# Design review: an antibody Fv against CopC

The target was the copper homeostasis periplasmic binding protein CopC from Alphaproteobacteria.

Target sequence: MRWLVFGLLIALTPGAASGHAFLDHAVPAVGATVAASPPTLQLVFSEPIEPRFSGVELASAAGGPVATGTAALDPRNPAALVLPLPTLMPGRYRVNWHVVSADTHRTEGSYEFSVGR

Starting Fv, numbered sequentially along each chain: VH: EVQLVESGGGLVQPGGSLRLSCAASGFTFSDYAIHWVRQAPGKGLEWVAAILLKSGNTYYADSVKGRFTISADTSKNTAYLQMNSLRAEDTAVYYCSRDDLLIGFDVWGQGTLVTVSS VL: DIQMTQSPSSLSASVGDRVTITCRASQDIYYYLAWYQQKPGKAPKLLIYSADKLQSGVPSRFSGSRSGTDFTLTISSLQPEDFATYYCQQDYNLPLTFGQGTKVEIK

Backbone model:
């Protein structure tokens, strides 16, 4: 993981690198129902991640894969990915993620959230 | 002491195959990613493929997906690029490089020339 | 794909000159930019990583800077061994992409 110590005031000092990033939390939260379509997903991991080997995919329970923007680092948090979203229809959505940490370990997982009603 | 040495280049007909090797020494091989980068004669640099040595995950440029396979044998400290269905536009010097994800491509091999010509 | 637009494509300069090469990314890549030097018949050599970090063993006359999506490599006082082709490269997203290169020639 490249974290830009001099150009980034939010320097996450990894503890003894575990070698495995896991999902710490998300916005919308894992399992949440939100009233309106969120403009982005934010996924926050337990340690900084390499954006070039990492990604997030979204699928609708009713409609299959959802076209989204490309996941990018949060400007303020090198452990977070932000995925730009189209306007989502009400329904249940599955988020699949895969990330690579600075020591080249890859992890993956999934969760769901719902929009509306 | 840190070194990468490519081999396996040569002249091949379109549609043919070659396997390139990238032999590593002087560092803990499995701590890095290995990339292949190519340079057509008189042209710039083009990224081709990468392998994350701890996980085995591989990544490819669209121009080579389905035709090239990057792999590694950690017991031999060697990465490979299997190139199939070669085309004239694959003609280039092929470099391997290591990537520690903190600094990037800090060590490169000398390159091996692949010429694809009828 | 992230396009890296490098300028100029070539320049002529004398020993002692200050040389500036620029590179523009087609989208935000933060600090995920490297600069390489390549001499004829040789592999590229890393000069600058993370936009402004000097690689070990590289002379301090080389420096890098970032303003938004615009990146600059500066050679403060050109030396005879600095006549080469220079490439910027983003390593923020795959595919990794390089600028077209800038050839620095003897005036």
């Amino acid at each position: 993981m490249r974290w830009l110590v001099f150009g980034l005031l939010i320097a996450l000092t990894p503890g003894a690198a575990s070698g495995h990033a896991f999902l710490d939390h998300a916005v919308p939260a894992v399992g949440a129902t939100v009233a309106a379509s969120p403009p982005t997903l934010q996924l926050v991991f337990s340690e900084p991640i390499e954006p070039r080997f990492s990604g997030v995919e979204l699928a609708s329970a009713a409609g299959g894969p959802v076209a989204t923007g490309t996941a990018a680092l949060d400007p303020r948090n090198p452990a977070a990915l932000v995925l730009p979203l189209p306007t989502l229809m009400p329904g249940r959505y599955r988020v699949n993620w895969h990330v690579v940490s600075a020591d080249t370990h890859r992890t993956e997982g999934s969760y769901e959230f719902s929009v509306g009603r | 002491e840190v070194q990468l040495v490519e081999s396996g280049g040569g002249l091949v007909q379109p549609g043919g195959s070659l396997r390139l090797s990238c032999a590593a020494s002087g560092f803990t091989f499995s701590d890095y990613a290995i990339h292949w980068v190519r340079q057509a004669p008189g042209k710039g640099l083009e990224w081709v493929a990468a392998i994350l040595l701890k996980s085995g995950n591989t990544y490819y440029a669209d121009s080579v997906k389905g035709r090239f396979t990057i792999s590694a044998d950690t017991s031999k400290n060697t990465a490979y690029l299997q190139m199939n269905s070669l085309r004239a536009e694959d003609t280039a010097v092929y470099y391997c490089s290591r990537d520690d994800l903190l600094i990037g491509f800090d060590v490169w091999g000398q390159g091996t020339l692949v010429t694809v010509s009828s | 794909d992230i396009q890296m637009t490098q300028s100029p494509s070539s320049l002529s300069a004398s020993v002692g000159d200050r040389v500036t090469i620029t590179c523009r990314a087609s989208q935000d890549i933060y600090y995920y930019l490297a600069w390489y030097q390549q001499k004829p018949g040789k592999a590229p050599k890393l000069l600058i990583y993370s936009a402004d970090k000097l690689q070990s063993g590289v002379p301090s006359r080389f420096s890098g800077s970032r303003s938004g999506t615009d990146f600059t490599l500066t050679i403060s006082s050109l030396q005879p061994e600095d006549f080469a082709t220079y490439y910027c490269q983003q390593d923020y997203n795959l595919p990794l992409t390089f600028g077209q290169g800038t050839k620095v020639e003897i005036k």

All structures and binding effects described here were computed rather than measured and, however plausible, remain predictions.

## 1. VH Y59M and VH L102Y

VH Y59M and VH L102Y, applied to the starting design, yielded a looser predicted binder. VH Y59 had rested against target F53, and VH L102 against target M1. The variant could not be placed reliably, so its contacts were unknown. Losing a ring beside F53 or adding bulk at VH 102 could each have been responsible. The starting design remained the incumbent.

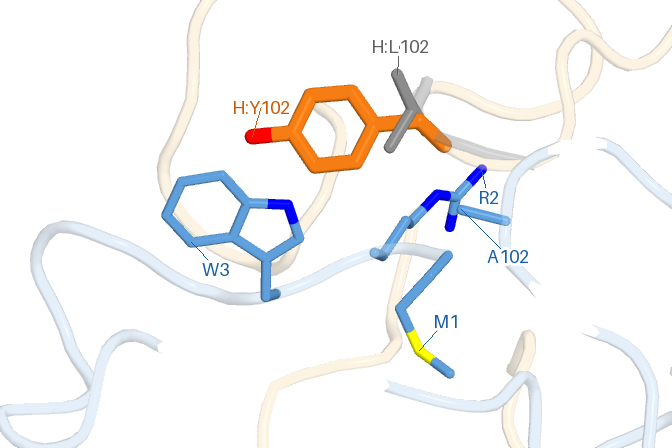
VH L102Y laid onto the earlier pose near target M1, R2, W3 and A102, with the old side chain gray, the new one orange and target residues blue. These views use one predicted model apiece and draw its polar contacts as dashes; some don't hold up in repeat predictions, and the text doesn't count them.

## 2. VH K54R and VL D91K

With VH K54R and VL D91K made, recognition of CopC was predicted to improve. VH R54 kept the lysine's hydrogen bond to the target D103 backbone and its contact with H105, and added a hydrogen bond to target T104, plausibly through arginine's extra donors. VL D91K gave up salt bridges to target R2 and R52, leaving a positive side chain against R52. The contacts did not explain why that was tolerated. Both substitutions were carried forward.

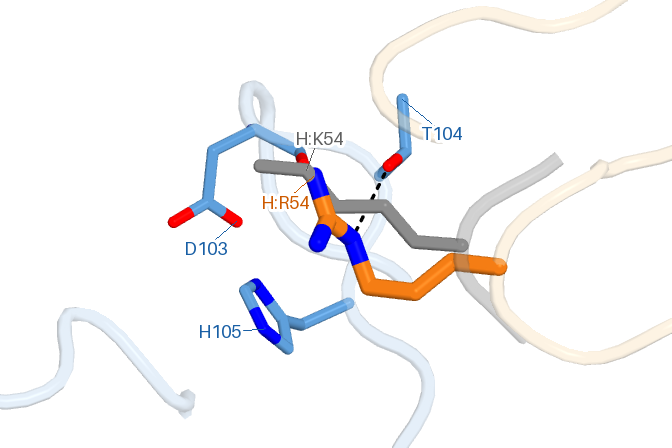
VH K54R beside target D103, T104 and H105.

## 3. VL Y32N

Next came VL Y32N, which badly hurt predicted binding. The tyrosine had lain against target P51 and L73, and without it no dependable pose emerged. A short polar amide probably could not cover this nonpolar patch as a ring did. The incumbent was kept.

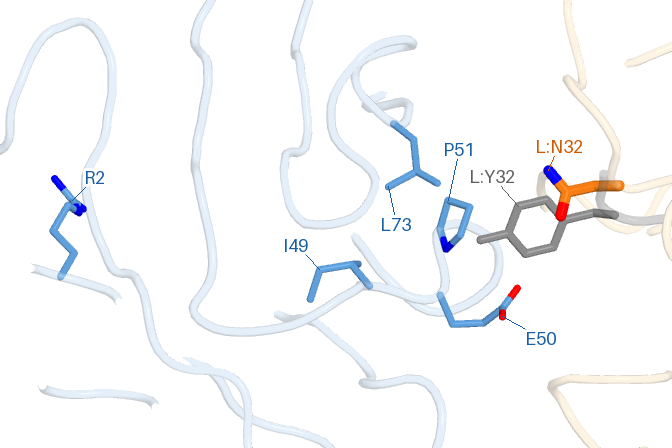
VL Y32N with target I49, E50, P51 and L73.

## 4. VL K91Y and VL Y92H

VL K91Y and VL Y92H together gave a looser binder in the model. VL K91 had leaned on target R52, while VL Y92 had covered target P51 and L73 and hydrogen-bonded to the backbones of R52 and L73. The new arrangement was uncertain. The smaller, more polar histidine may have covered less surface, though crowding at VL 91 was also possible. Neither substitution was retained.

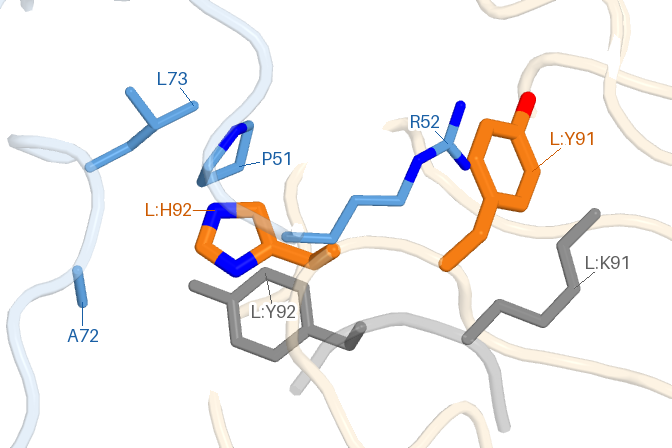
VL Y92H and VL K91Y near target P51, R52, A72 and L73.

## 5. VH N57Y and VH L102S

Once VH N57Y and VH L102S were made, computed recognition improved. VH Y57 preserved the contact with target R106 and added a hydrogen bond to it. Tyrosine suits arginine, offering both a flat ring and a hydroxyl. VH S102 only grazed target A102, where the leucine had packed, suggesting that this contact was dispensable. Both entered the incumbent, their separate contributions unresolved.

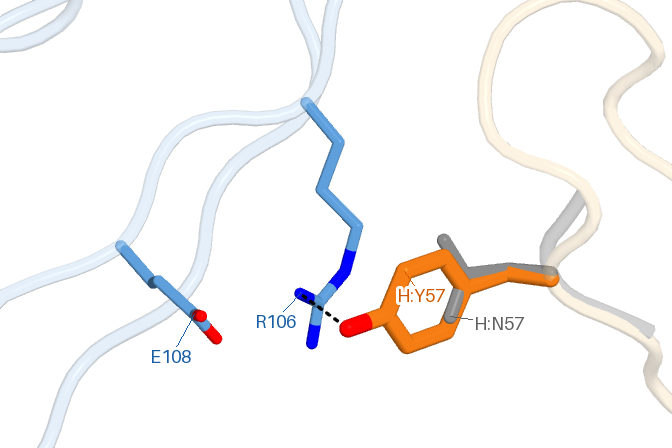
VH N57Y with target R106 and E108.

## 6. VH R54V and VL L94P

The next pair, VH R54V and VL L94P, severely weakened predicted binding. VH R54 had engaged target D103, T104 and H105, and VL L94 had sat against target R52 and F53. No reliable complex was obtained. Valine cannot form side-chain hydrogen bonds and proline constrains the backbone, so either might have disrupted the fit. The incumbent stood.

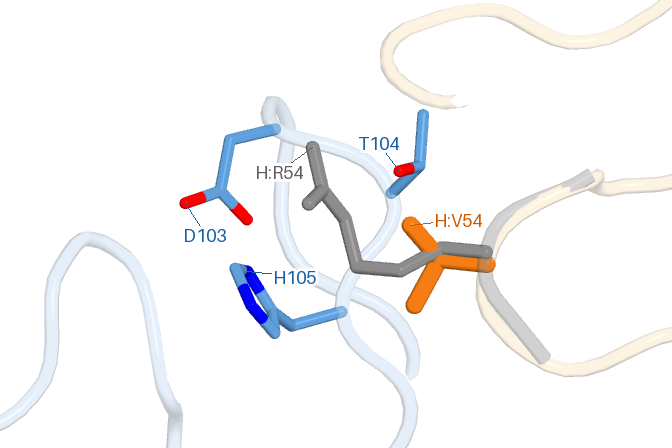
VH R54V overlaid on the earlier pose beside target D103, T104 and H105.

## 7. VL K91D and VL L94Y

VL K91D and VL L94Y, applied to the incumbent, yielded a far looser predicted binder. Both outgoing residues had touched target R52, and VL L94 also F53. The variant's placement was too uncertain to tell whether the aspartate recovered its salt bridges. Since the starting design had accommodated VL D91, the bulky tyrosine was the likelier cause, though it was not isolated. Both were dropped.

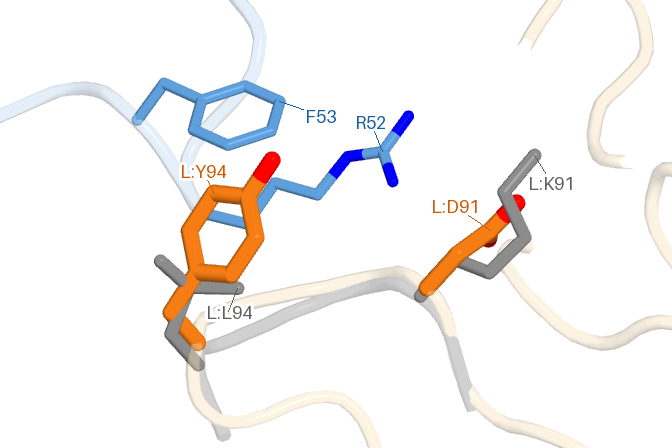
VL L94Y and VL K91D laid onto the earlier pose near target R52 and F53.

## 8. VH L52I and VH D99E

With VH L52I and VH D99E in place, recognition was predicted to improve greatly. VH I52 stayed against target F53 but lost contact with V100, and VH E99 maintained the salt bridge to target R52. Elsewhere, VH R54 gained packing against target T104 and VL K91 a backbone hydrogen bond to R52, while VL Y30 lost its bond to the target L73 backbone. A longer acid and a differently branched hydrophobe may have let the loops settle more favorably. The pair was carried forward.

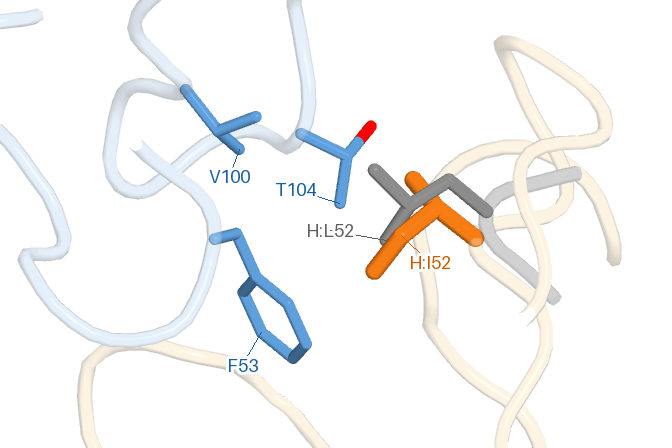
VH L52I among target F53, V100 and T104.

## 9. VL L94W

Then came VL L94W, which hurt modelled binding sharply. Tryptophan retained leucine's contacts with target R52 and F53 and added a hydrogen bond to the R52 backbone, and VL Y30 regained its bond to target L73. These contacts did not account for the loss, although the large ring may have strained a site better shaped for leucine. VL L94 stayed.

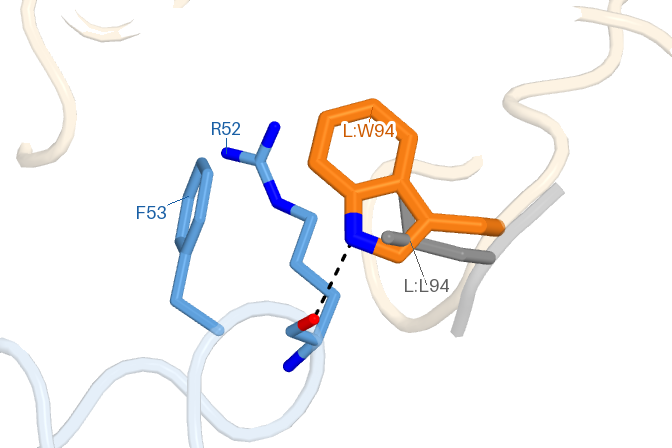
VL L94W beside target R52 and F53.

## 10. VH S55N and VL L94Y

Applying VH S55N and VL L94Y produced a much looser predicted binder. VH S55 had only brushed target R106, whereas VL L94 had packed against target R52 and F53. The new contacts could not be established. Every variant with an aromatic at VL 94 had fared much worse, which pointed to a poor fit there without clearing the asparagine. The incumbent was unchanged.

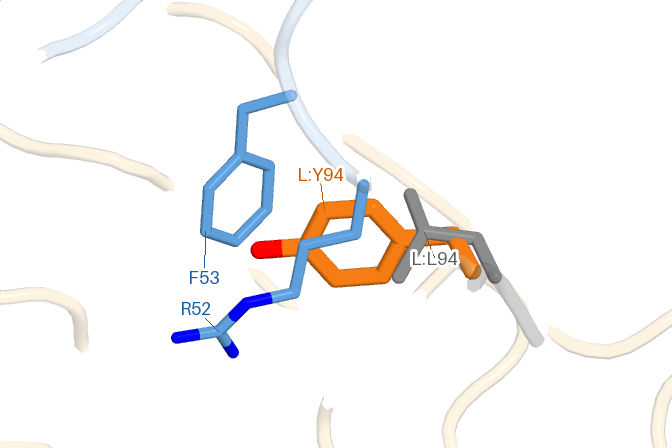
VL L94Y superimposed on the earlier pose with target R52 and F53.

## 11. VH I52L and VL Y92I

When VH I52L and VL Y92I were made, computed recognition deteriorated. The restored VH L52 touched target V100 again, alongside F53. VL I92 kept the contact with target P51 and the main-chain bond with R52, but lost both packing and hydrogen bonding to target L73. Isoleucine lacks tyrosine's reach and hydroxyl, which offered one explanation, although the VH reversion could also have contributed. Neither was kept.

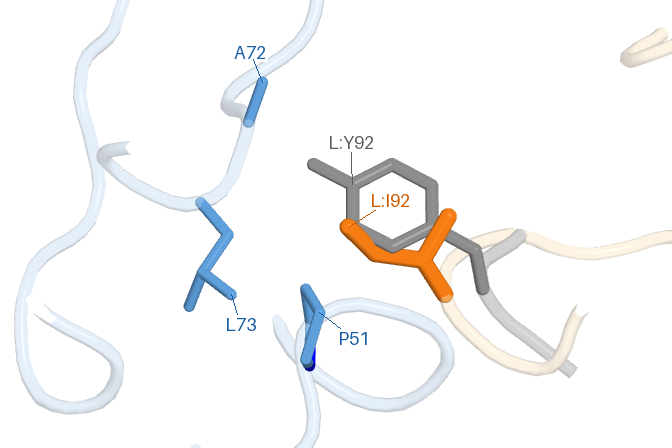
VL Y92I near target P51, A72 and L73.

## 12. VH Y57R and VH Y59V

The following pair, VH Y57R and VH Y59V, greatly reduced predicted binding. VH R57 left target R106, perhaps repelled by its charge, and instead lay against target F53 and bonded to its backbone. VH V59 scarcely reached F53, where the tyrosine had packed. New hydrogen bonds from VL Y30 and VL Y32 to the backbones of target L73 and I49, respectively, apparently did not compensate. The incumbent kept both VH tyrosines.

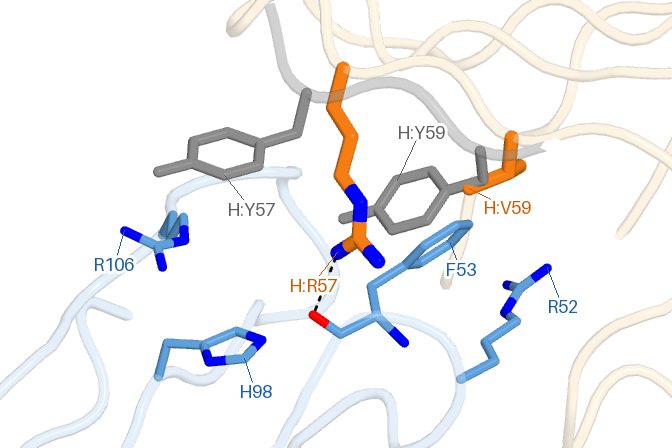
VH Y57R and VH Y59V with target R52, F53, H98 and R106.

## 13. VH Y32T and VL Y92K

VH Y32T and VL Y92K, introduced together, yielded a far looser binder in the model. VH 32 was only marginally in contact with target T104 before and after. VL K92 merely skimmed target P51 and R52, losing the tyrosine's packing and hydrogen bonds. That made it the more probable cause, as a flexible cation seemed ill suited to a nonpolar patch beside an arginine. The variant was set aside.

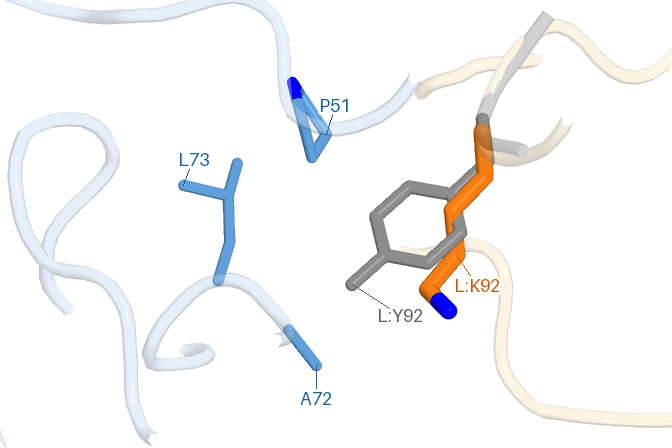
VL Y92K beside target P51, A72 and L73.

## 14. VL Y30I

With VL Y30I made, recognition was predicted to improve. Isoleucine lay against target L73 and P75, just as tyrosine had. The tyrosine no longer hydrogen-bonded to L73 in the incumbent, so a compact hydrophobe may have matched these nonpolar residues at little cost, though the unchanged contacts did not establish this. The variant became the incumbent.

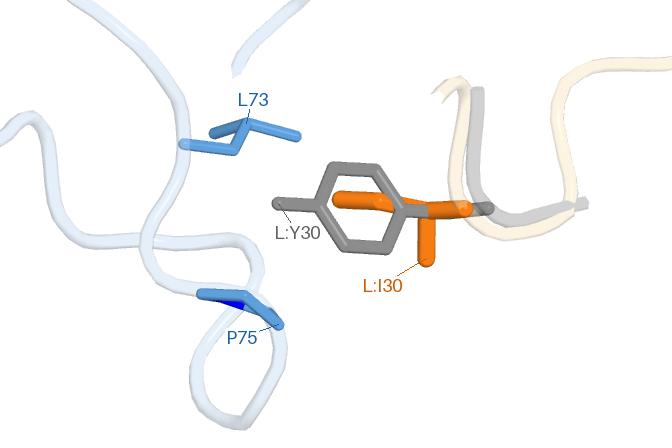
VL Y30I with target L73 and P75.

## 15. VH L101T

Next was VH L101T, which strongly impaired computed binding. Leucine had spanned target E50, F53, A102 and T104. Threonine hydrogen-bonded to the A102 backbone but packed only against T104. The polar bond was apparently a poor exchange for a hydrophobic side chain bridging the two target segments. VH L101 was retained.

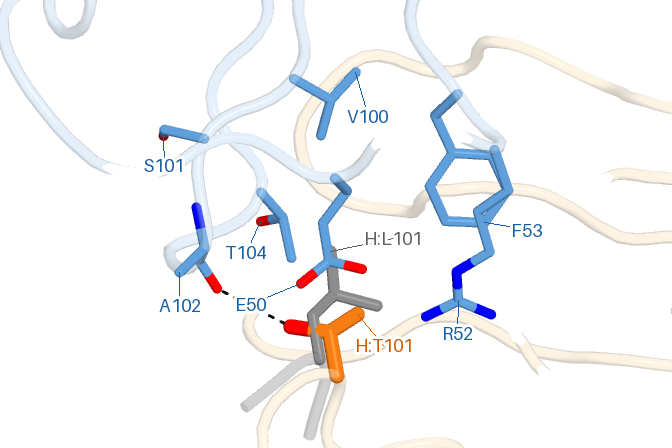
VH L101T among target E50, F53, A102 and T104.

## 16. VL Y32F and VL Y92D

VL Y32F and VL Y92D, applied to the incumbent, gave a much looser predicted binder. VL F32 preserved the ring's contacts with target P51 and L73. VL D92 lost the tyrosine's hydrogen bonds and hardly met target P51 and R52. The short, charged aspartate was therefore the likelier liability, although phenylalanine was not tested alone. Both were discarded.

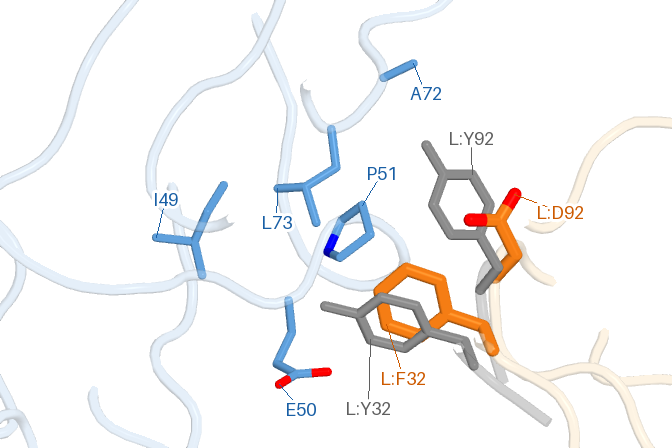
VL Y32F and VL Y92D near target I49, P51, A72 and L73.

## The resulting design

The best design was variant 14, predicted to bind far better than the start. It carried VH L52I, K54R, N57Y, D99E and L102S, with VL Y30I and D91K.

Final sequence: VH: EVQLVESGGGLVQPGGSLRLSCAASGFTFSDYAIHWVRQAPGKGLEWVAAIILRSGYTYYADSVKGRFTISADTSKNTAYLQMNSLRAEDTAVYYCSREDLSIGFDVWGQGTLVTVSS VL: DIQMTQSPSSLSASVGDRVTITCRASQDIIYYLAWYQQKPGKAPKLLIYSADKLQSGVPSRFSGSRSGTDFTLTISSLQPEDFATYYCQQKYNLPLTFGQGTKVEIK

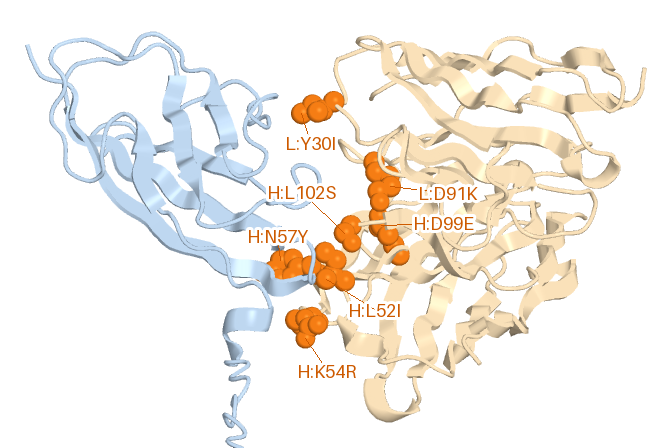
The whole final complex, with CopC pale blue, the Fv pale orange and side chains differing from the start as orange spheres.

## What CopC wants from a binder

Around target F53, the predictions favored hydrophobic packing from VH I52, VH Y59, VH L101 and VL L94. Single substitutions supported the two leucines most directly. Along target P51, L73 and P75, they favored a ring at VL 32, isoleucine at VL 30, and tyrosine at VL 92, which combined packing with hydrogen bonds to the target backbone.

The favored polar partners were VH E99 for target R52, VH R54 for target D103 and T104, and VH Y57 for target R106. Each arrived in a pair, so its individual value remained uncertain, as did that of VL K91 beside the like-charged target R52.

The predictions argued against aromatics at VL 94 and small polar residues at VL 32 or VH 101. On paired evidence only, they also disfavored proline at VL 94, valine at VH 54, arginine at VH 57, and the tested replacements of VH Y59 and VL Y92. Overall, they favored added hydrogen bonds only where well-fitting nonpolar packing was preserved.